Mutating a minibinder against demethylmenaquinone methyltransferase

The target is demethylmenaquinone methyltransferase from Pseudomonadota: MTGTVTQEELQAGRDYESLFVPALFSQWTGHLLQKSGVTAGSSVLDVACGSGVLARAALQKSGTSGRVVGVDPAPGMIAAAREVEPHIEWILGSAEDLPFADGSFDCVISQFGIMFFQDRLKALQEMFRVARAGGHLAIAIWHSIDQNPAYKDIVALLDQYVSSKAGDAVKIPFCLGHPEDVEGWLAQVGYENIAVETRTEQASFPNTRTMVEVELRGWLPLFDIHLTDEKIADILMKSDATLSKYASPTGEAVFPTSAYIITARKPD

The starting minibinder is: MTEEERRRLEELIRRLSEAYRRLKELKREMEEAGTYDRAELQRRYREASRSVFASHRAARGGSSPPSFFANLLAAFGEFVLFNL

All structures and outcomes here are model predictions, and none comes from an experiment.

Trial 1. The binder with Phe68Ile/Leu84Gly is a stronger predicted hit than the starting design. Ile68, in helix 3, keeps target Asp15 and Leu19 but loses Val214. At the C terminus, Gly84 gives up leucine's contacts with target Phe116 and Ile172 and makes a backbone hydrogen bond to target Ser94, perhaps helped by glycine's flexibility. Binder Leu72 also gains target Asp15 and Tyr16. Neither mutation can be credited alone, and both carry forward as the incumbent.

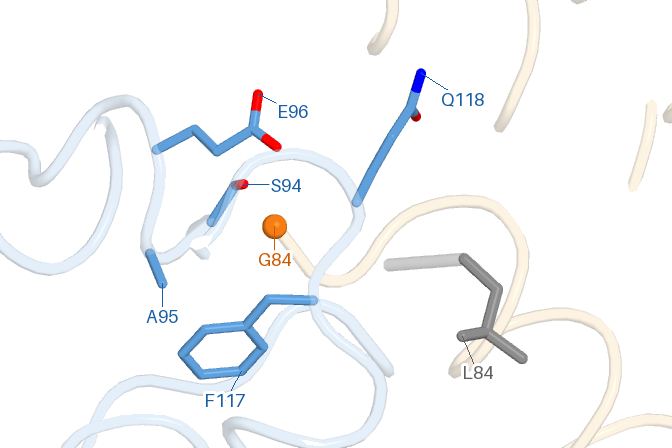
Leu84Gly near target Ser94, Glu96 and Phe117, with the old binder overlaid on the new pose, the old side chain gray, the new residue orange and the target blue. Each close-up shows one of several predicted models, with close polar atoms joined by dashes; a bond that most other predictions lack is treated as absent in the text.

Trial 2. If Arg21Glu/Gln42Met were made, binding would be expected to suffer badly. Binder Arg21 forms a salt bridge with target Asp224, which a glutamate probably repels. Met42 still touches target Pro73 but cannot donate glutamine's hydrogen bond to its backbone. The binder shifts, and either loss could be responsible.

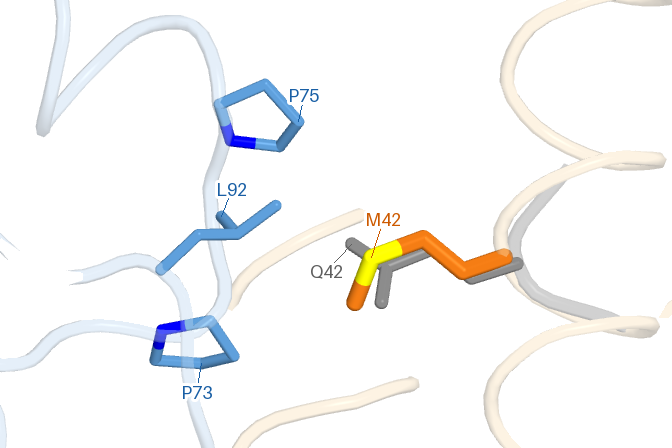
Gln42Met beside target Pro73, Pro75 and Leu92.

Trial 3. A note on Tyr20Ile/Gly84Leu: it greatly weakens predicted affinity. Leu84 recovers its contacts with target Phe116 and Ile172, but Ile20 in helix 1 only grazes target Leu222, where the tyrosine rests. The shorter, branched side chain may lack the necessary reach.

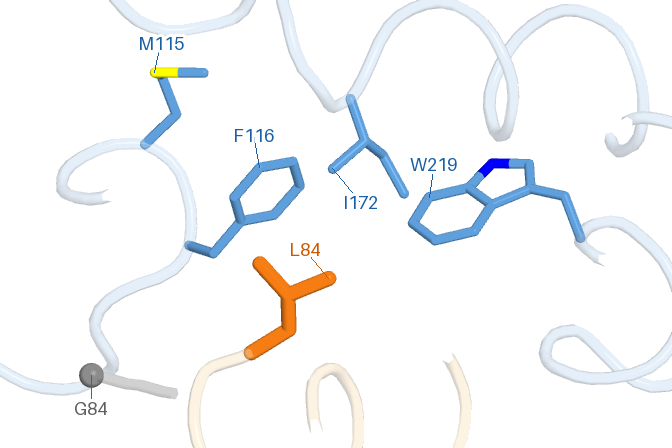
Gly84Leu near target Phe116, Ile172 and Trp219, with the old binder overlaid on the new pose.

Trial 4. Given Phe53Lys/Phe79Ile, the binder is predicted to bind less readily. Lys53 still lies against target Glu8, though without a salt bridge, and Ile79 still meets target Phe116. Losing two broad aromatic faces may loosen the fit, but the contacts do not clearly explain the drop.

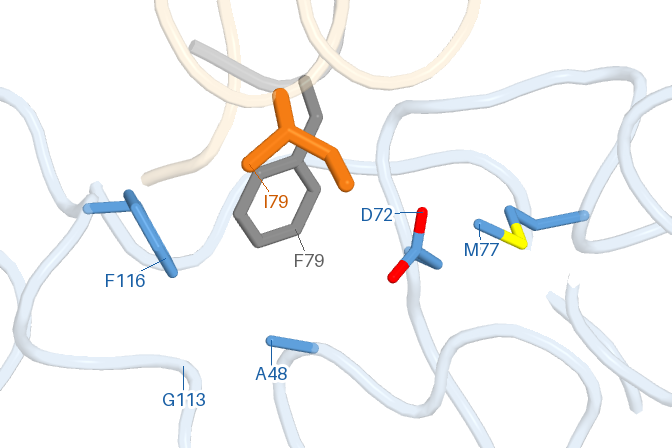
Phe79Ile among target Ala48, Gly113 and Phe116.

Trial 5. Let's talk about Glu10Lys/Phe69Leu. It hurts predicted binding severely. Binder Glu10 sits near the like-charged target Asp229, yet it also hydrogen bonds to that residue's backbone and rests on target Thr228. Lys10 hardly engages either. Leu69 keeps phenylalanine's target partners, Glu213, Val214 and Arg217, though it may cover them less well.

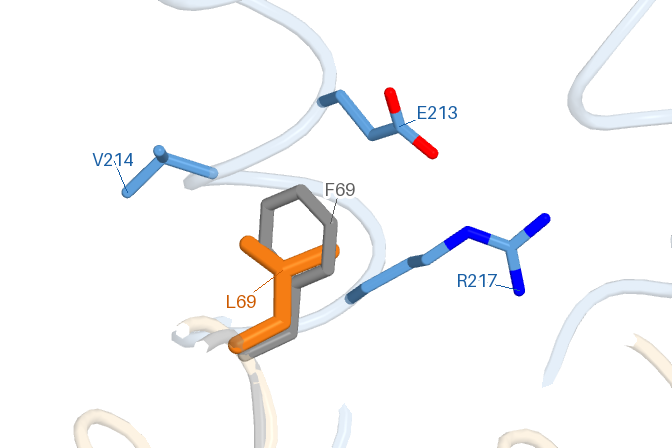
Phe69Leu against target Glu213, Val214 and Arg217.

Trial 6. With the incumbent as the baseline, Glu10Leu/Lys27Leu sharply lowers predicted affinity. The variant cannot be placed reliably, so its contacts are unknown. Leucine cannot reproduce Glu10's hydrogen bond to target Asp229, while the replaced Lys27 only brushes target Gln118. Two exposed leucines may also suit helix 1 poorly.

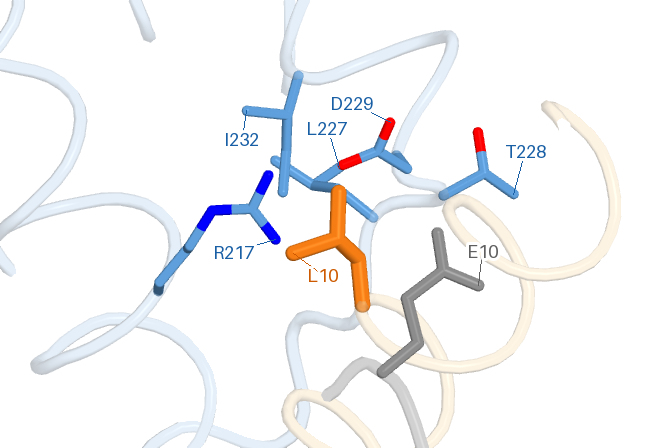
Glu10Leu, laid onto the incumbent's pose, near target Arg217, Thr228 and Asp229.

Trial 7. The binder with Phe79Met/Phe82Leu is predicted to be a hit comparable to the incumbent. Flexible Met79 keeps target Phe116 and also reaches Trp219, while Leu82 loses phenylalanine's faint contact with target Pro73 and Ser94. Binder Asn83 leaves Pro73 too. Gains and losses may cancel, and neither mutation is kept.

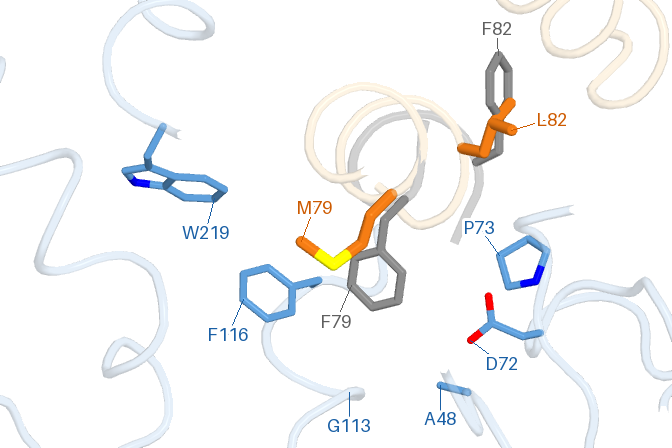
Phe79Met/Phe82Leu near target Pro73, Phe116 and Trp219.

Trial 8. With Arg50Ser/Leu73Ala, modelled binding is heavily compromised. Arg50 in helix 2 hydrogen bonds to the backbone of target Thr4, leans on Thr6 and pairs with Glu9, whereas serine just skims Thr6. In helix 3, Ala73 retains target Gly218 but loses Pro221 and Leu222. Both replacements look too short, although their costs cannot be separated.

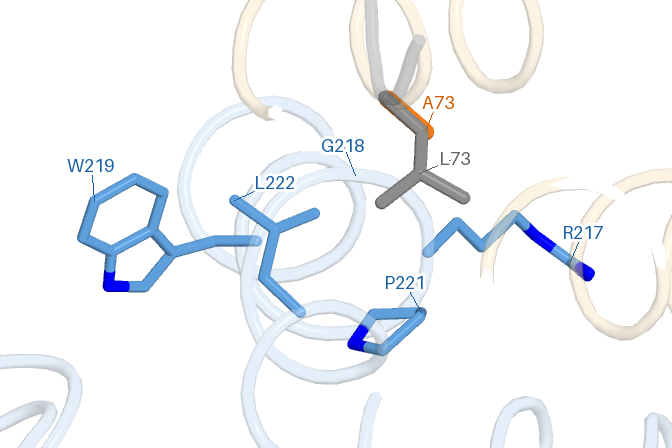
Leu73Ala facing target Gly218, Pro221 and Leu222.

Trial 9. As for Arg57Asn/Phe79Asn, it weakens predicted affinity by a wide margin. Arg57's salt bridge to target Glu8 and Phe79's packing against target Phe116 both vanish, and neither asparagine finds a lasting partner. The binder moves, and its Arg50 loses target Thr4 and Glu9. A small neutral amide seems a poor substitute for either a charge or a ring.

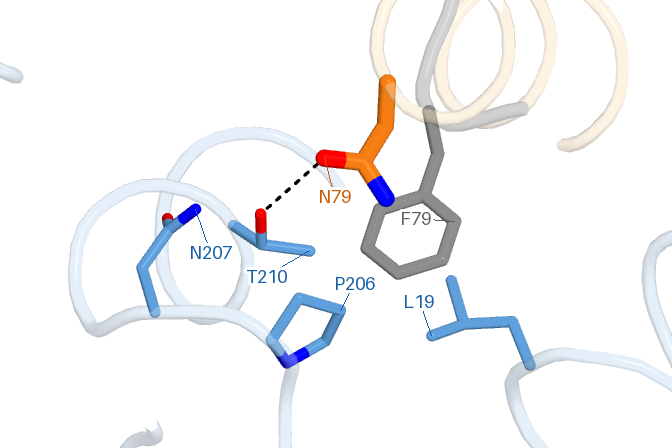
Phe79Asn near target Leu19, Pro206 and Thr210, with the old binder overlaid on the new pose.

Trial 10. Consider Arg21Lys/Arg57Met. It does great harm to predicted binding, and no trustworthy complex emerges. Methionine cannot keep the salt bridge to target Glu8. Lysine preserves the positive charge but may not meet target Asp224 as arginine does.

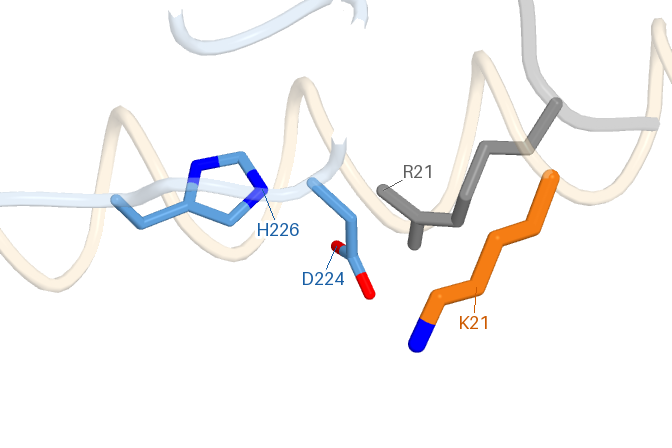
Arg21Lys, laid onto the incumbent's pose, beside target Asp224 and His226.

Trial 11. Relative to the incumbent, Asn71Met/Asn83Val greatly lowers computed affinity. Binder Asn71 sits against target Ala12, while Asn83 touches target Pro73 and Phe117 and shares a backbone hydrogen bond with Gln118. Methionine might crowd the first site and valine might distort the tail, but the variant's placement is too uncertain to tell.

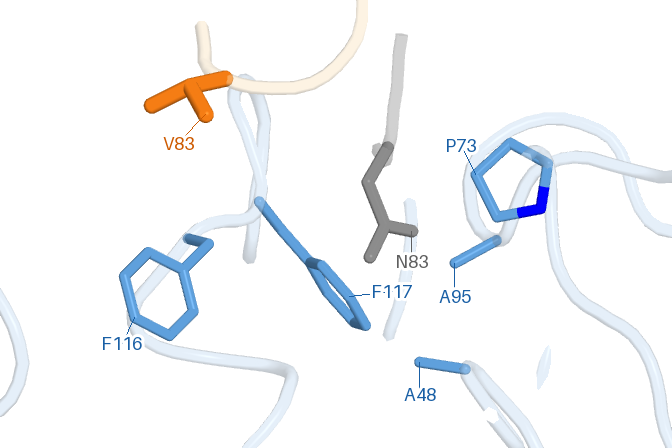
Asn83Val, laid onto the incumbent's pose, near target Pro73, Phe116 and Phe117.

Trial 12. The binder with Tyr20Phe/Gly84Leu is predicted to roughly match the incumbent, which stays. Phe20 keeps target Leu222, and Leu84 returns to target Phe116 and Ile172. Only position 20 separates this variant from trial 3, so phenylalanine serves far better there than isoleucine. The ring appears to matter more than tyrosine's hydroxyl.

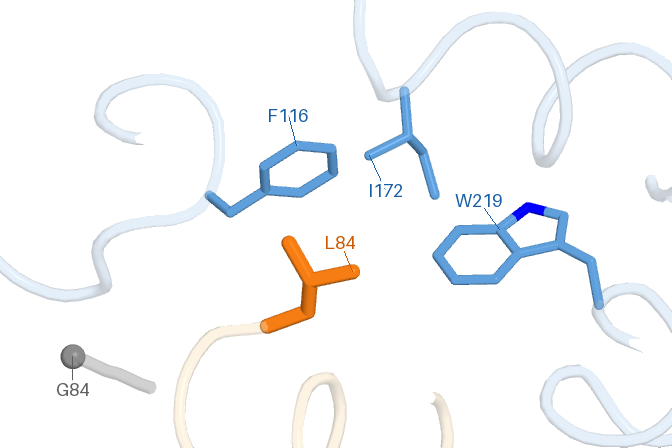
Gly84Leu beside target Phe116, Ile172 and Trp219, with the old binder overlaid on the new pose.

Trial 13. If Arg57Tyr/Gly84Ala were made, predicted binding would be essentially untouched. Tyr57 trades the salt bridge for packing against the same target Glu8, which may compensate. Ala84 loses the hydrogen bond to target Ser94 and makes only glancing contacts, again suggesting that glycine is not essential. The incumbent stands.

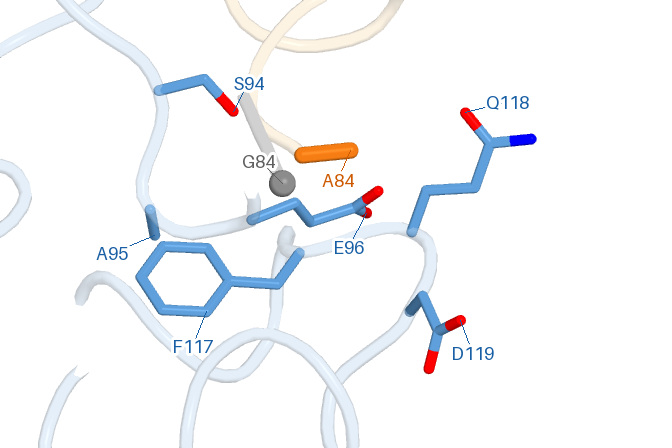
Gly84Ala near target Ser94, Ala95, Phe117 and Gln118.

Trial 14. A note on Glu31Asp/Arg46Phe: it drastically weakens predicted affinity, leaving no dependable pose. Binder Glu31 has no stable target partner, whereas Arg46 pairs with target Glu9 and lies against Pro75. Losing that salt bridge is a plausible cause, although aspartate could also destabilize helix 1.

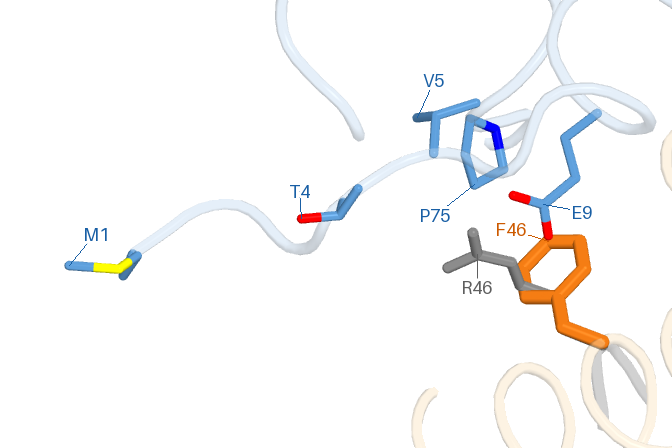
Arg46Phe with target Thr4, Glu9 and Pro75.

Trial 15. Carrying Arg50Lys/Phe69Arg, the binder is expected to bind far less readily, and its position on the target is unresolved. Lysine may not bridge target Thr4 and Glu9 as arginine's branched head does. Arg69 would replace an aromatic face with a positive charge beside target Arg217. Either could contribute.

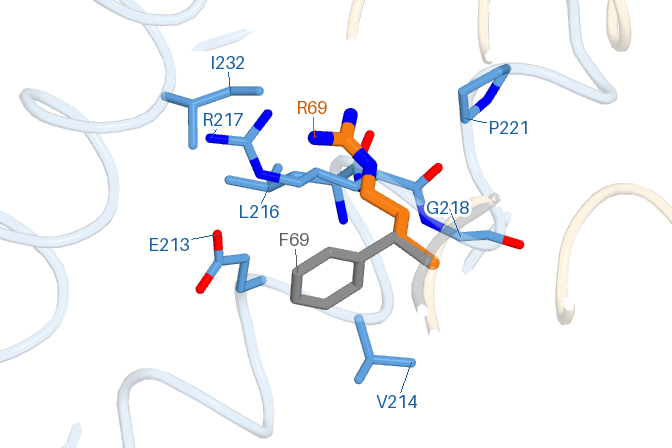
Phe69Arg, laid onto the incumbent's pose, near target Glu213, Val214 and Arg217.

Trial 16. Let's talk about Ser17Ala/Phe79Met. It helps predicted binding. Ala17 stays against target Pro221 but gives up serine's hydrogen bonds to that residue's backbone and to target His226. Met79 again spans target Phe116 and Trp219, while binder Pro66 and Glu78 gain target Glu8 and Ala74, respectively. Alanine's preference for helices and methionine's reach may outweigh the lost bonds. Neither mutation is tested alone, and both carry forward.

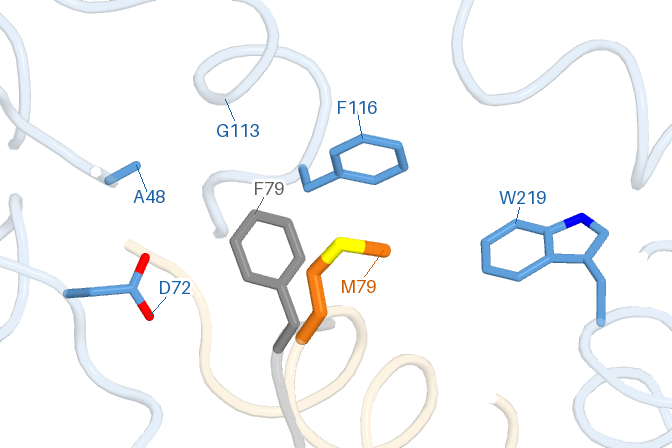
Phe79Met among target Gly113, Phe116 and Trp219.

The best design overall carries Ser17Ala/Phe68Ile/Phe79Met/Leu84Gly. It is predicted to bind far better than the start, with a confidently modelled interface.

Its sequence is: MTEEERRRLEELIRRLAEAYRRLKELKREMEEAGTYDRAELQRRYREASRSVFASHRAARGGSSPPSIFANLLAAFGEMVLFNG

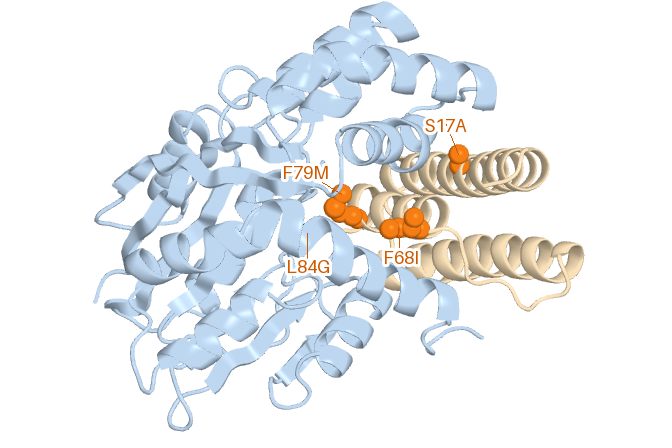
The final complex, with the target pale blue, the binder pale orange and the side chains that differ from the start as orange spheres.

The predictions favor a hydrophobic face on binder helix 3. Ile68 and Leu72 meet the target around Asp15, Phe69 and Leu73 cover its helix from Glu213 to Leu222, and Phe76, Met79 and Val80 gather at target Trp219, with Met79 also reaching Phe116. On helix 2, they favor arginines at 46 and 50 for target Glu9, and a side chain at 57 that still engages target Glu8, as arginine and tyrosine do.

On binder helix 1, the preferred set is Glu10 near target Asp229, a small residue at 17 against target Pro221, an aromatic ring at 20 against target Leu222, and Arg21 facing target Asp224. The binder's tail keeps Asn83, while position 84 appears tolerant.

Isoleucine at 20 is the clearest thing to avoid. The predictions also disfavor variants that strip the arginine salt bridges without a replacement contact, shrink Leu73, or put polar side chains at 69 or 79, although those warnings rest on paired mutations.